# Reading a minibinder's interface with a lipocalin-like protein

The starting design is a 63-residue minibinder that lays a strand and two helices against a lipocalin-like domain-containing protein from the Bacteroidota/Chlorobiota group.

Starting design: GKIIINIIDTKNKKYGDATLEVEVDDDDTIEEIEEKILKEMKKKFPKVPLDILKTLVLLIVYQ

Target: MIFNLIISLIIITLNEDVEKENLVGNWERVCLENDALGFQISHCNFFGDREMFINEWNYIEMTYKNGERRFYDYSLDGDKLKIFHKYNEEVNTNITIDGDTLIIESKEIYNEMMNRKFEAEYNRVYFVRDN

In silico complex, binder last:
Amino acid sequence: MIFNLIISLIIITLNEDVEKENLVGNWERVCLENDALGFQISHCNFFGDREMFINEWNYIEMTYKNGERRFYDYSLDGDKLKIFHKYNEEVNTNITIDGDTLIIESKEIYNEMMNRKFEAEYNRVYFVRDN
Amino acid sequence: GKIIINIIDTKNKKYGDATLEVEVDDDDTIEEIEEKILKEMKKKFPKVPLDILKTLVLLIVYQ
């Protein structure tokens, strides 16, 4: 409980606009933390299982370890990153860039296999800039 | 390589906690990784409904 409150306060105090030029680039996923359906999940021992390329023309390219690629349109407004999925589904996120770290937070998860959104109390995906 | 996923039952209070250790090959597809994680989840959480387990796998794999 106390840790969740502290994390929430930190997020609120770091709610600054993100310039698109700082978002554009290559990112590597390193950590995932979330809470849904009454379970907490943490996984912070990734080693490049996913690369994310964000370009200035509103495209995200996710490249998985086996070379598989997924593409998403996005829009950025302040610290709000909207990611567009299949069937006109949108996931609204808030992002923070702190140096070479990108944190993407949401309370929604879209499951493409079920074509369904699920709510989460928190969902945080951590990326580091890949130079 | 081996991925390690910590799962804690915080609010259902009946399924318990688990640590999954999932061996993932460099040439696995996204769907193959999903199946490997789901297989381990079924072993550790045999009483959790399948729909719930599939949702948890989404939380790990597709983000």

The binder's strand pairs backbone to backbone with target G38, Q40 and S42. Its first helix meets target Y64, while its second covers a hydrophobic patch that includes target L37, F39, I41 and F118. All structures and outcomes here are computed, so experiments might show something different.

Each step makes one or more substitutions in the incumbent, the best design so far. Residues belong to the binder unless marked as the target's.

## The strand, its loop and the helices

Problem: N12, in the loop after the strand, hydrogen-bonds to the backbone of target L37, while E34 in the first helix has no stable target contact. How do N12->K and E34->D fare together?

Solution: The pair comes out behind in the prediction. Neither new residue holds the target, and K11 and I60 lose backbone hydrogen bonds. A loosened loop is plausible, though the two effects cannot be separated.

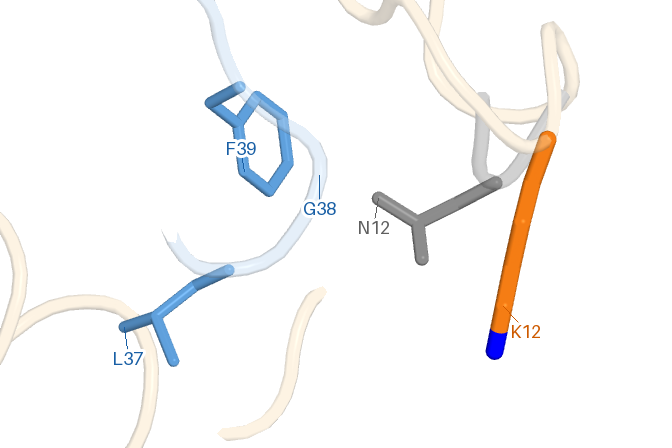
N12->K near target L37, G38 and F39, with the old side chain gray, the new one orange and target residues blue. Only one of the repeated predictions is pictured each time, with dashes for its possible hydrogen bonds; the text goes by what most predictions agree on, which may be fewer bonds.

Problem: I8 pairs with the backbone of target Q40, and L56 in the second helix rests against target F39 and I41. What follows from I8->L with L56->V?

Solution: Predicted binding is weaker. L8 keeps the pairing and adds packing, but V56 trades target I41 for L37, and N12 and Y15 lose contacts. Valine may be too short here.

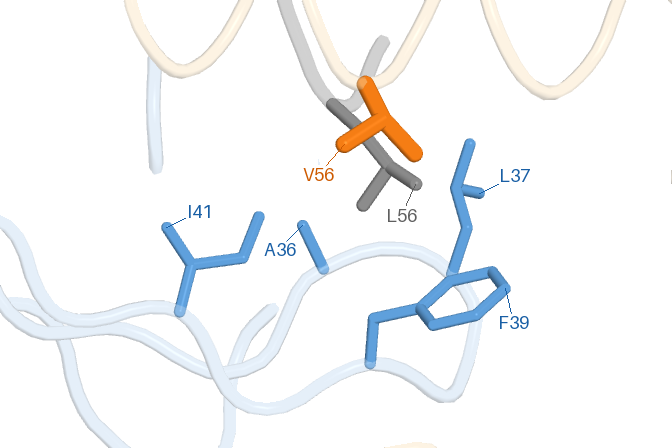
L56->V beside target L37, F39 and I41.

Problem: I30, in the first helix, leans on target Y64. What does I30->D do?

Solution: It is superior by the score and becomes the incumbent. D30 still touches target Y64, adding a salt bridge to target R50 and a hydrogen bond to the backbone of target K65. A carboxylate probably suits this basic neighbourhood.

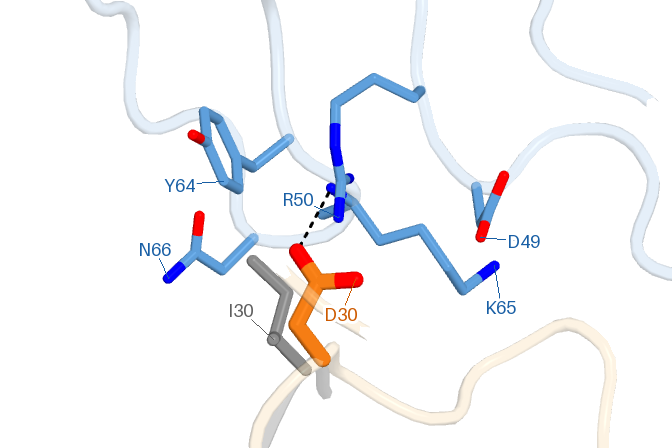
I30->D among target R50, Y64 and K65.

Problem: N12 still bonds to the backbone of target L37. How does N12->Q, one methylene longer, compare?

Solution: Glutamine is inferior by the score. It finds no lasting contact, and K11 loses its salt bridge to target E121. Since the amide is retained, reach seems to matter.

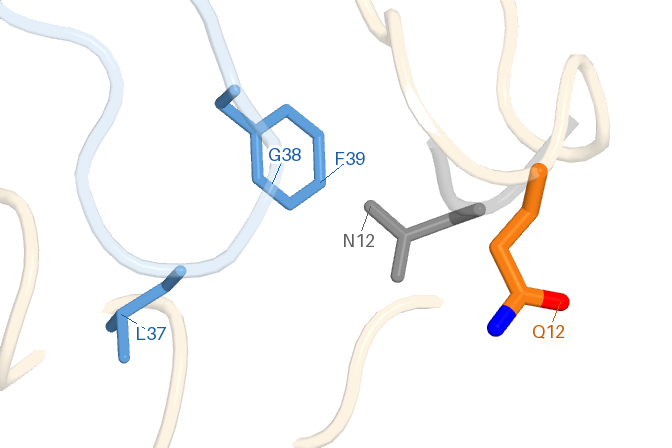
N12->Q beside target L37, G38 and F39.

Problem: The terminal Q63 hydrogen-bonds to target R29 and N123 and touches target I109. What happens with Q63->N?

Solution: The prediction is about level, so Q63 stays. N63 keeps those contacts and adds target L32 and R50, while D30 loses its salt bridge. Gains and losses may cancel.

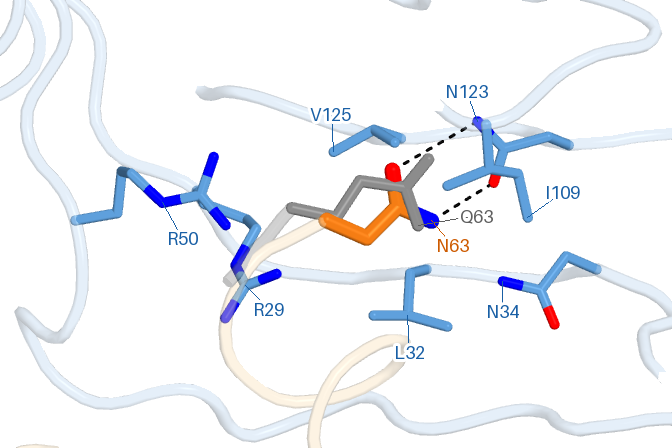
Q63->N among target R29, L32, R50, I109 and N123.

## The paired strand and the chain ends

Problem: On the strand, D9 lies against target F39, while T10 hydrogen-bonds to target G38 and touches target Q40. What comes of D9->K with T10->I?

Solution: Predicted binding is far stronger, and both substitutions are carried forward. The binder shifts: K9 pairs with the backbone of target S42, I10 nestles against target F39 and I41, and N6 and I8 replace I3, I4 and I5 at target H43. The new strand alignment probably covers the hydrophobic patch better, but neither substitution can be credited alone.

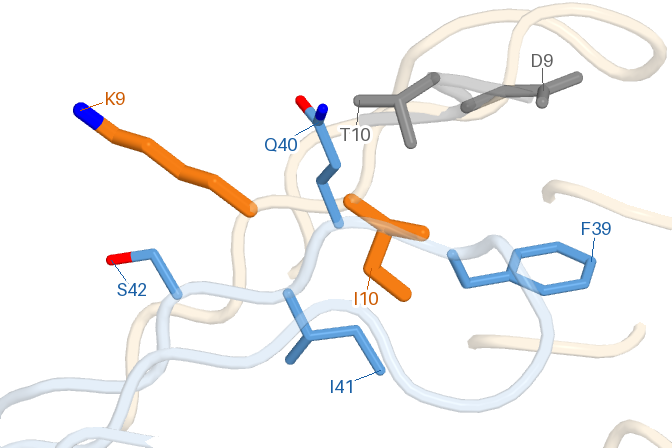
D9->K and T10->I along target F39, Q40, I41 and S42.

Problem: Q63 still contacts target R29, I109 and N123. How does Q63->R fare?

Solution: Arginine comes out behind in the prediction. It has no settled partner, and Y62 loses contact with target Y64. A site that accepts either neutral amide may not accommodate a long cation, particularly near target R29.

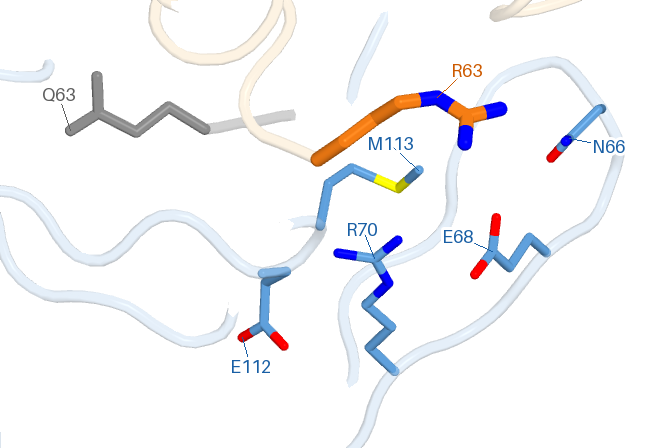
Q63->R with target N66, E68, R70, E112 and M113.

Problem: I7 only grazes target S42, H43 and C44, and loop residue D26 bonds through its backbone to target K65. What is the effect of I7->T with D26->Q?

Solution: Predicted binding is essentially unchanged, and the incumbent stands. Both new residues repeat the old contacts, suggesting that neither side chain contributes much in this pose.

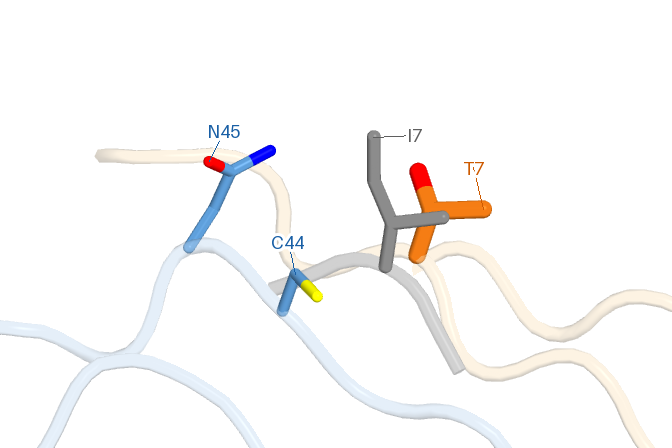
I7->T near target C44 and N45.

Problem: I5 makes only glancing contact with target N45. What does I5->H change?

Solution: The designs roughly tie by the score, so I5 remains. Histidine is just as peripheral, which probably explains the tolerance.

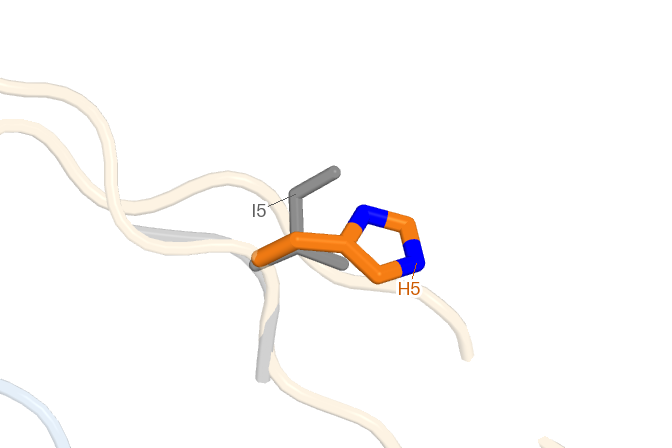
I5->H, with no target residue close enough to be drawn.

Problem: K9 pairs with target S42, while N12 now bonds to the backbone of target G38 and touches target F39. How do K9->M and N12->I compare?

Solution: They fall far behind in the prediction. M9 preserves the pairing, but I12 keeps only the contact with target F39, from which I10 and Y15 detach. Isoleucine's side chain cannot hydrogen-bond, a likely cause, although M9 may contribute.

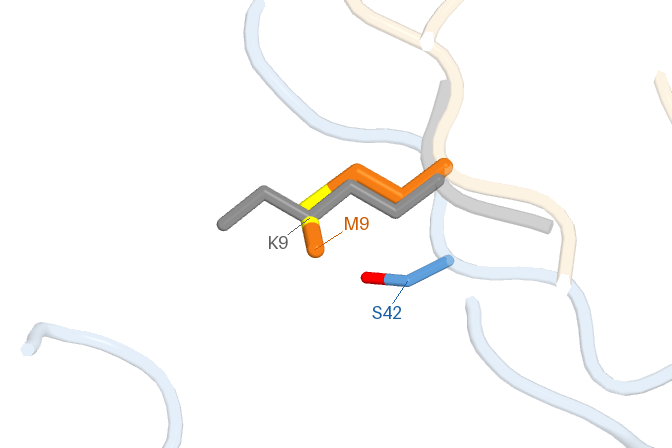
K9->M beside target S42.

Problem: I4 touches target F47, and K9 pairs with target S42. What results from I4->K with K9->P?

Solution: This variant is inferior by the score. K4 merely brushes the target, P9 moves against target F39, and N6 pairs with target S42 as it did at the start. Proline lacks a backbone NH, which may push the strand out of its newer alignment, though I4->K could share the blame.

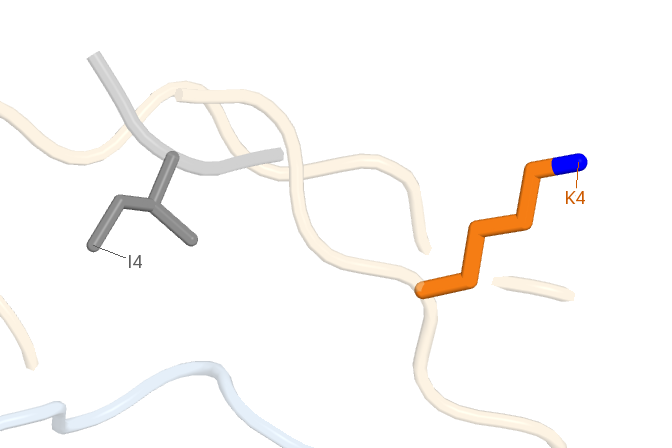
I4->K, with no target residue near enough to appear.

## The second helix and the strand beside it

Problem: In the second helix, L59 contacts target N111, M114 and F118, and I60 contacts target I41 and H43. What do L59->A and I60->Y produce?

Solution: The pair comes out ahead in the prediction and joins the incumbent. A59 retains only target F118. Y60 spreads across target N34, A36, L37, I109, F118 and E119, bonding to that N34 through its backbone and to the backbone of that E119 through its hydroxyl. V61 takes over target I41 and H43. The ring plausibly fills a hollow, perhaps with alanine making room.

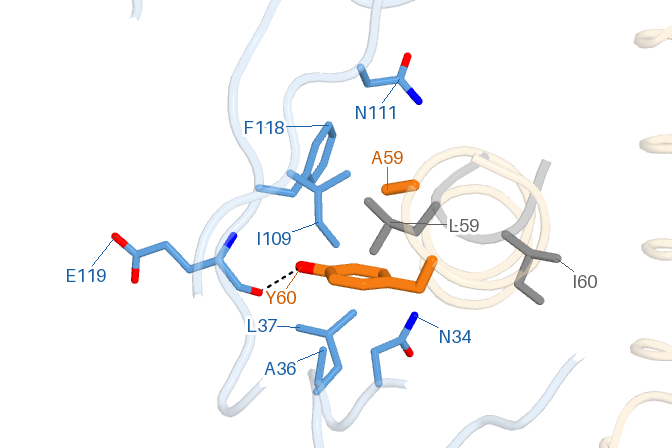
L59->A and I60->Y among target N34, L37, I109, F118 and E119.

Problem: N6 lies against target H43 and hydrogen-bonds to it, while Y60 spans the patch around target L37 and F118. What happens with N6->S and Y60->A?

Solution: Predicted binding is far weaker. S6 keeps the hydrogen bond without the packing, and A60 makes only a backbone bond to target H43. Losing the ring's broad contact is the likeliest cause, though it is not tested alone.

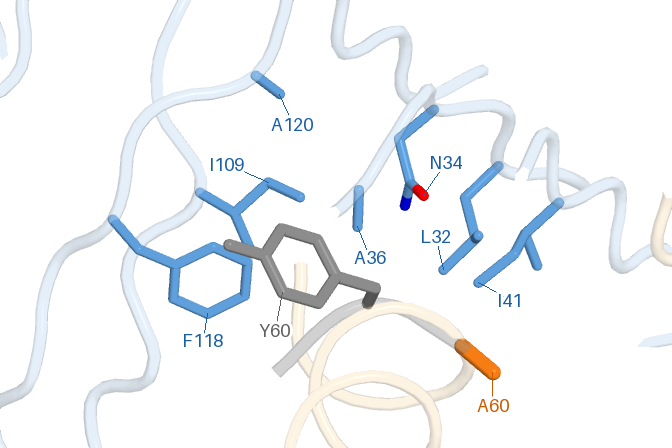
Y60->A amid target N34, A36, I109 and F118.

Problem: N6 offers target H43 both packing and a hydrogen bond. How does N6->L fare?

Solution: By the score, leucine is inferior. It touches target H43 and F47 but gives up the hydrogen bond, and I7 stops pairing with target C44. A polar side chain here may help align the strand.

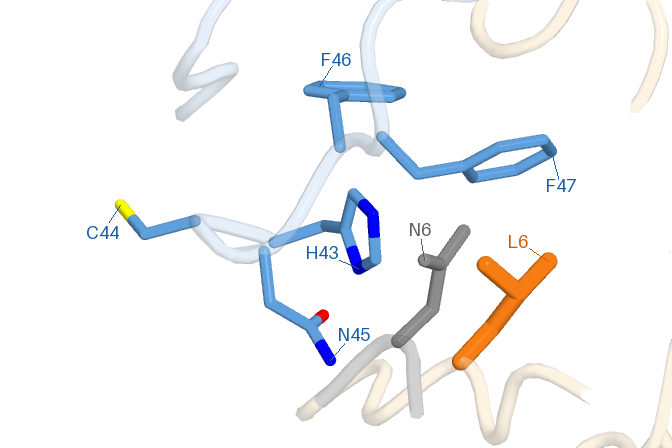
N6->L near target H43, C44 and F47.

Problem: I7 pairs with target C44, while Y62 touches target F46 and D49 and bonds through its backbone to target R29. What follows from I7->V with Y62->W?

Solution: The prediction puts them behind the incumbent. V7 bonds to target N45 instead, W62 relocates to target Y64 and M113, and N6, L58 and Y60 lose hydrogen bonds. The larger ring may not fit tyrosine's site, though valine could also matter.

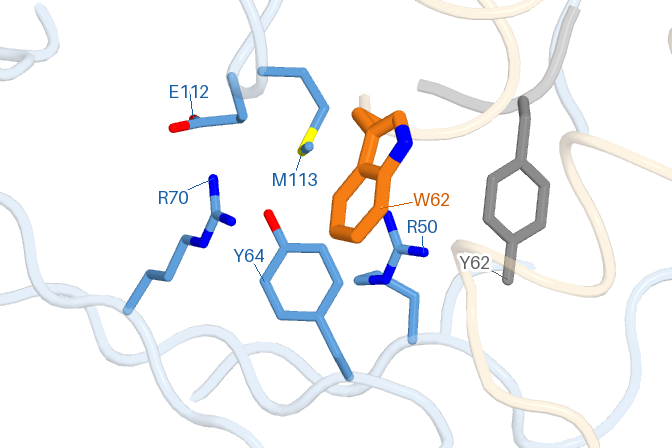
Y62->W with target R50, Y64, R70 and M113.

## The loop and the helix tip

Problem: N12 bonds to the backbone of target G38 and touches target F39. What does the similarly shaped N12->D do?

Solution: Aspartate is far inferior by the score. It still touches target F39, but the hydrogen bond disappears. Asparagine probably donates to a backbone carbonyl, which a carboxylate cannot do.

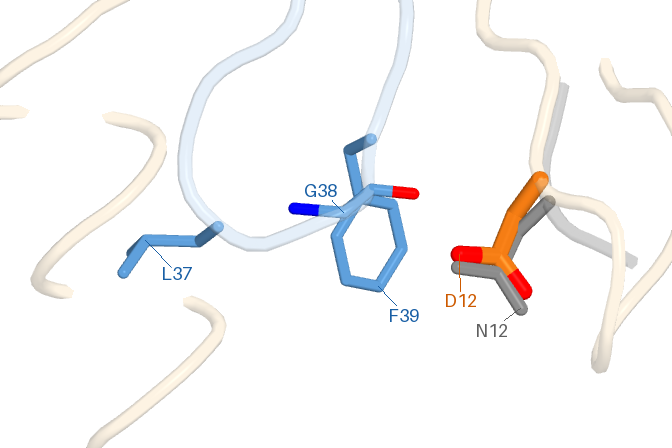
N12->D beside target L37, G38 and F39.

Problem: Y62, at the tip of the second helix, contacts target R29, F46 and D49. How does Y62->E compare?

Solution: Predicted binding is weaker. E62 forms a salt bridge with target R70 and hydrogen bonds with target R50, Y64, E112 and M113, but I7 loses target C44 and I10 loses target F39. The new polar contacts may come at the strand's expense.

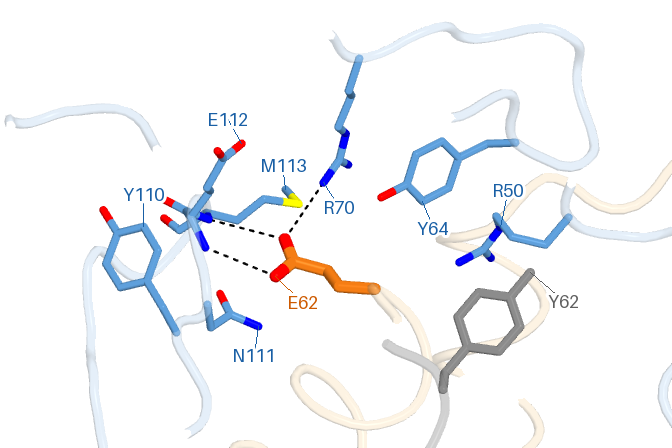
Y62->E among target R50, Y64, R70, E112 and M113.

## The whole interface

The best design carries D9->K, T10->I, I30->D, L59->A and I60->Y. It comes out far ahead of the start in the prediction, and its interface is modelled with confidence.

Final design: GKIIINIIKIKNKKYGDATLEVEVDDDDTDEEIEEKILKEMKKKFPKVPLDILKTLVLAYVYQ

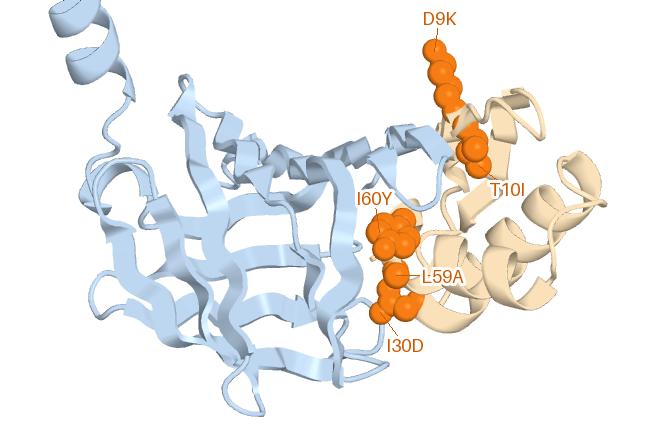
The final complex, with the target pale blue, the binder pale orange and side chains that differ from the start as orange spheres.

The predictions favor a strand whose positions 7, 9 and 11 pair with the backbone of target C44, S42 and Q40. Hydrophobic I10 and L56 cover target F39, and asparagine at position 6 engages target H43. Position 12 appears to need a short hydrogen-bond donor, since every variant that replaces its asparagine falls behind.

On the helices, the predictions favor aspartate at position 30 near target R50 and K65, and tyrosine at 60, with a small neighbour at 59, against target L37, I109 and F118. Tyrosine is also preferred at 62, and a neutral amide at 63. Positions 5, 7 and 26 tolerate the polar replacements tried before the second helix changes.

The predictions argue against proline in the paired strand, removal of the ring at 60, glutamate or possibly tryptophan at 62, and arginine at 63. Added contacts seem to help little when they disturb the strand's pairing with target C44.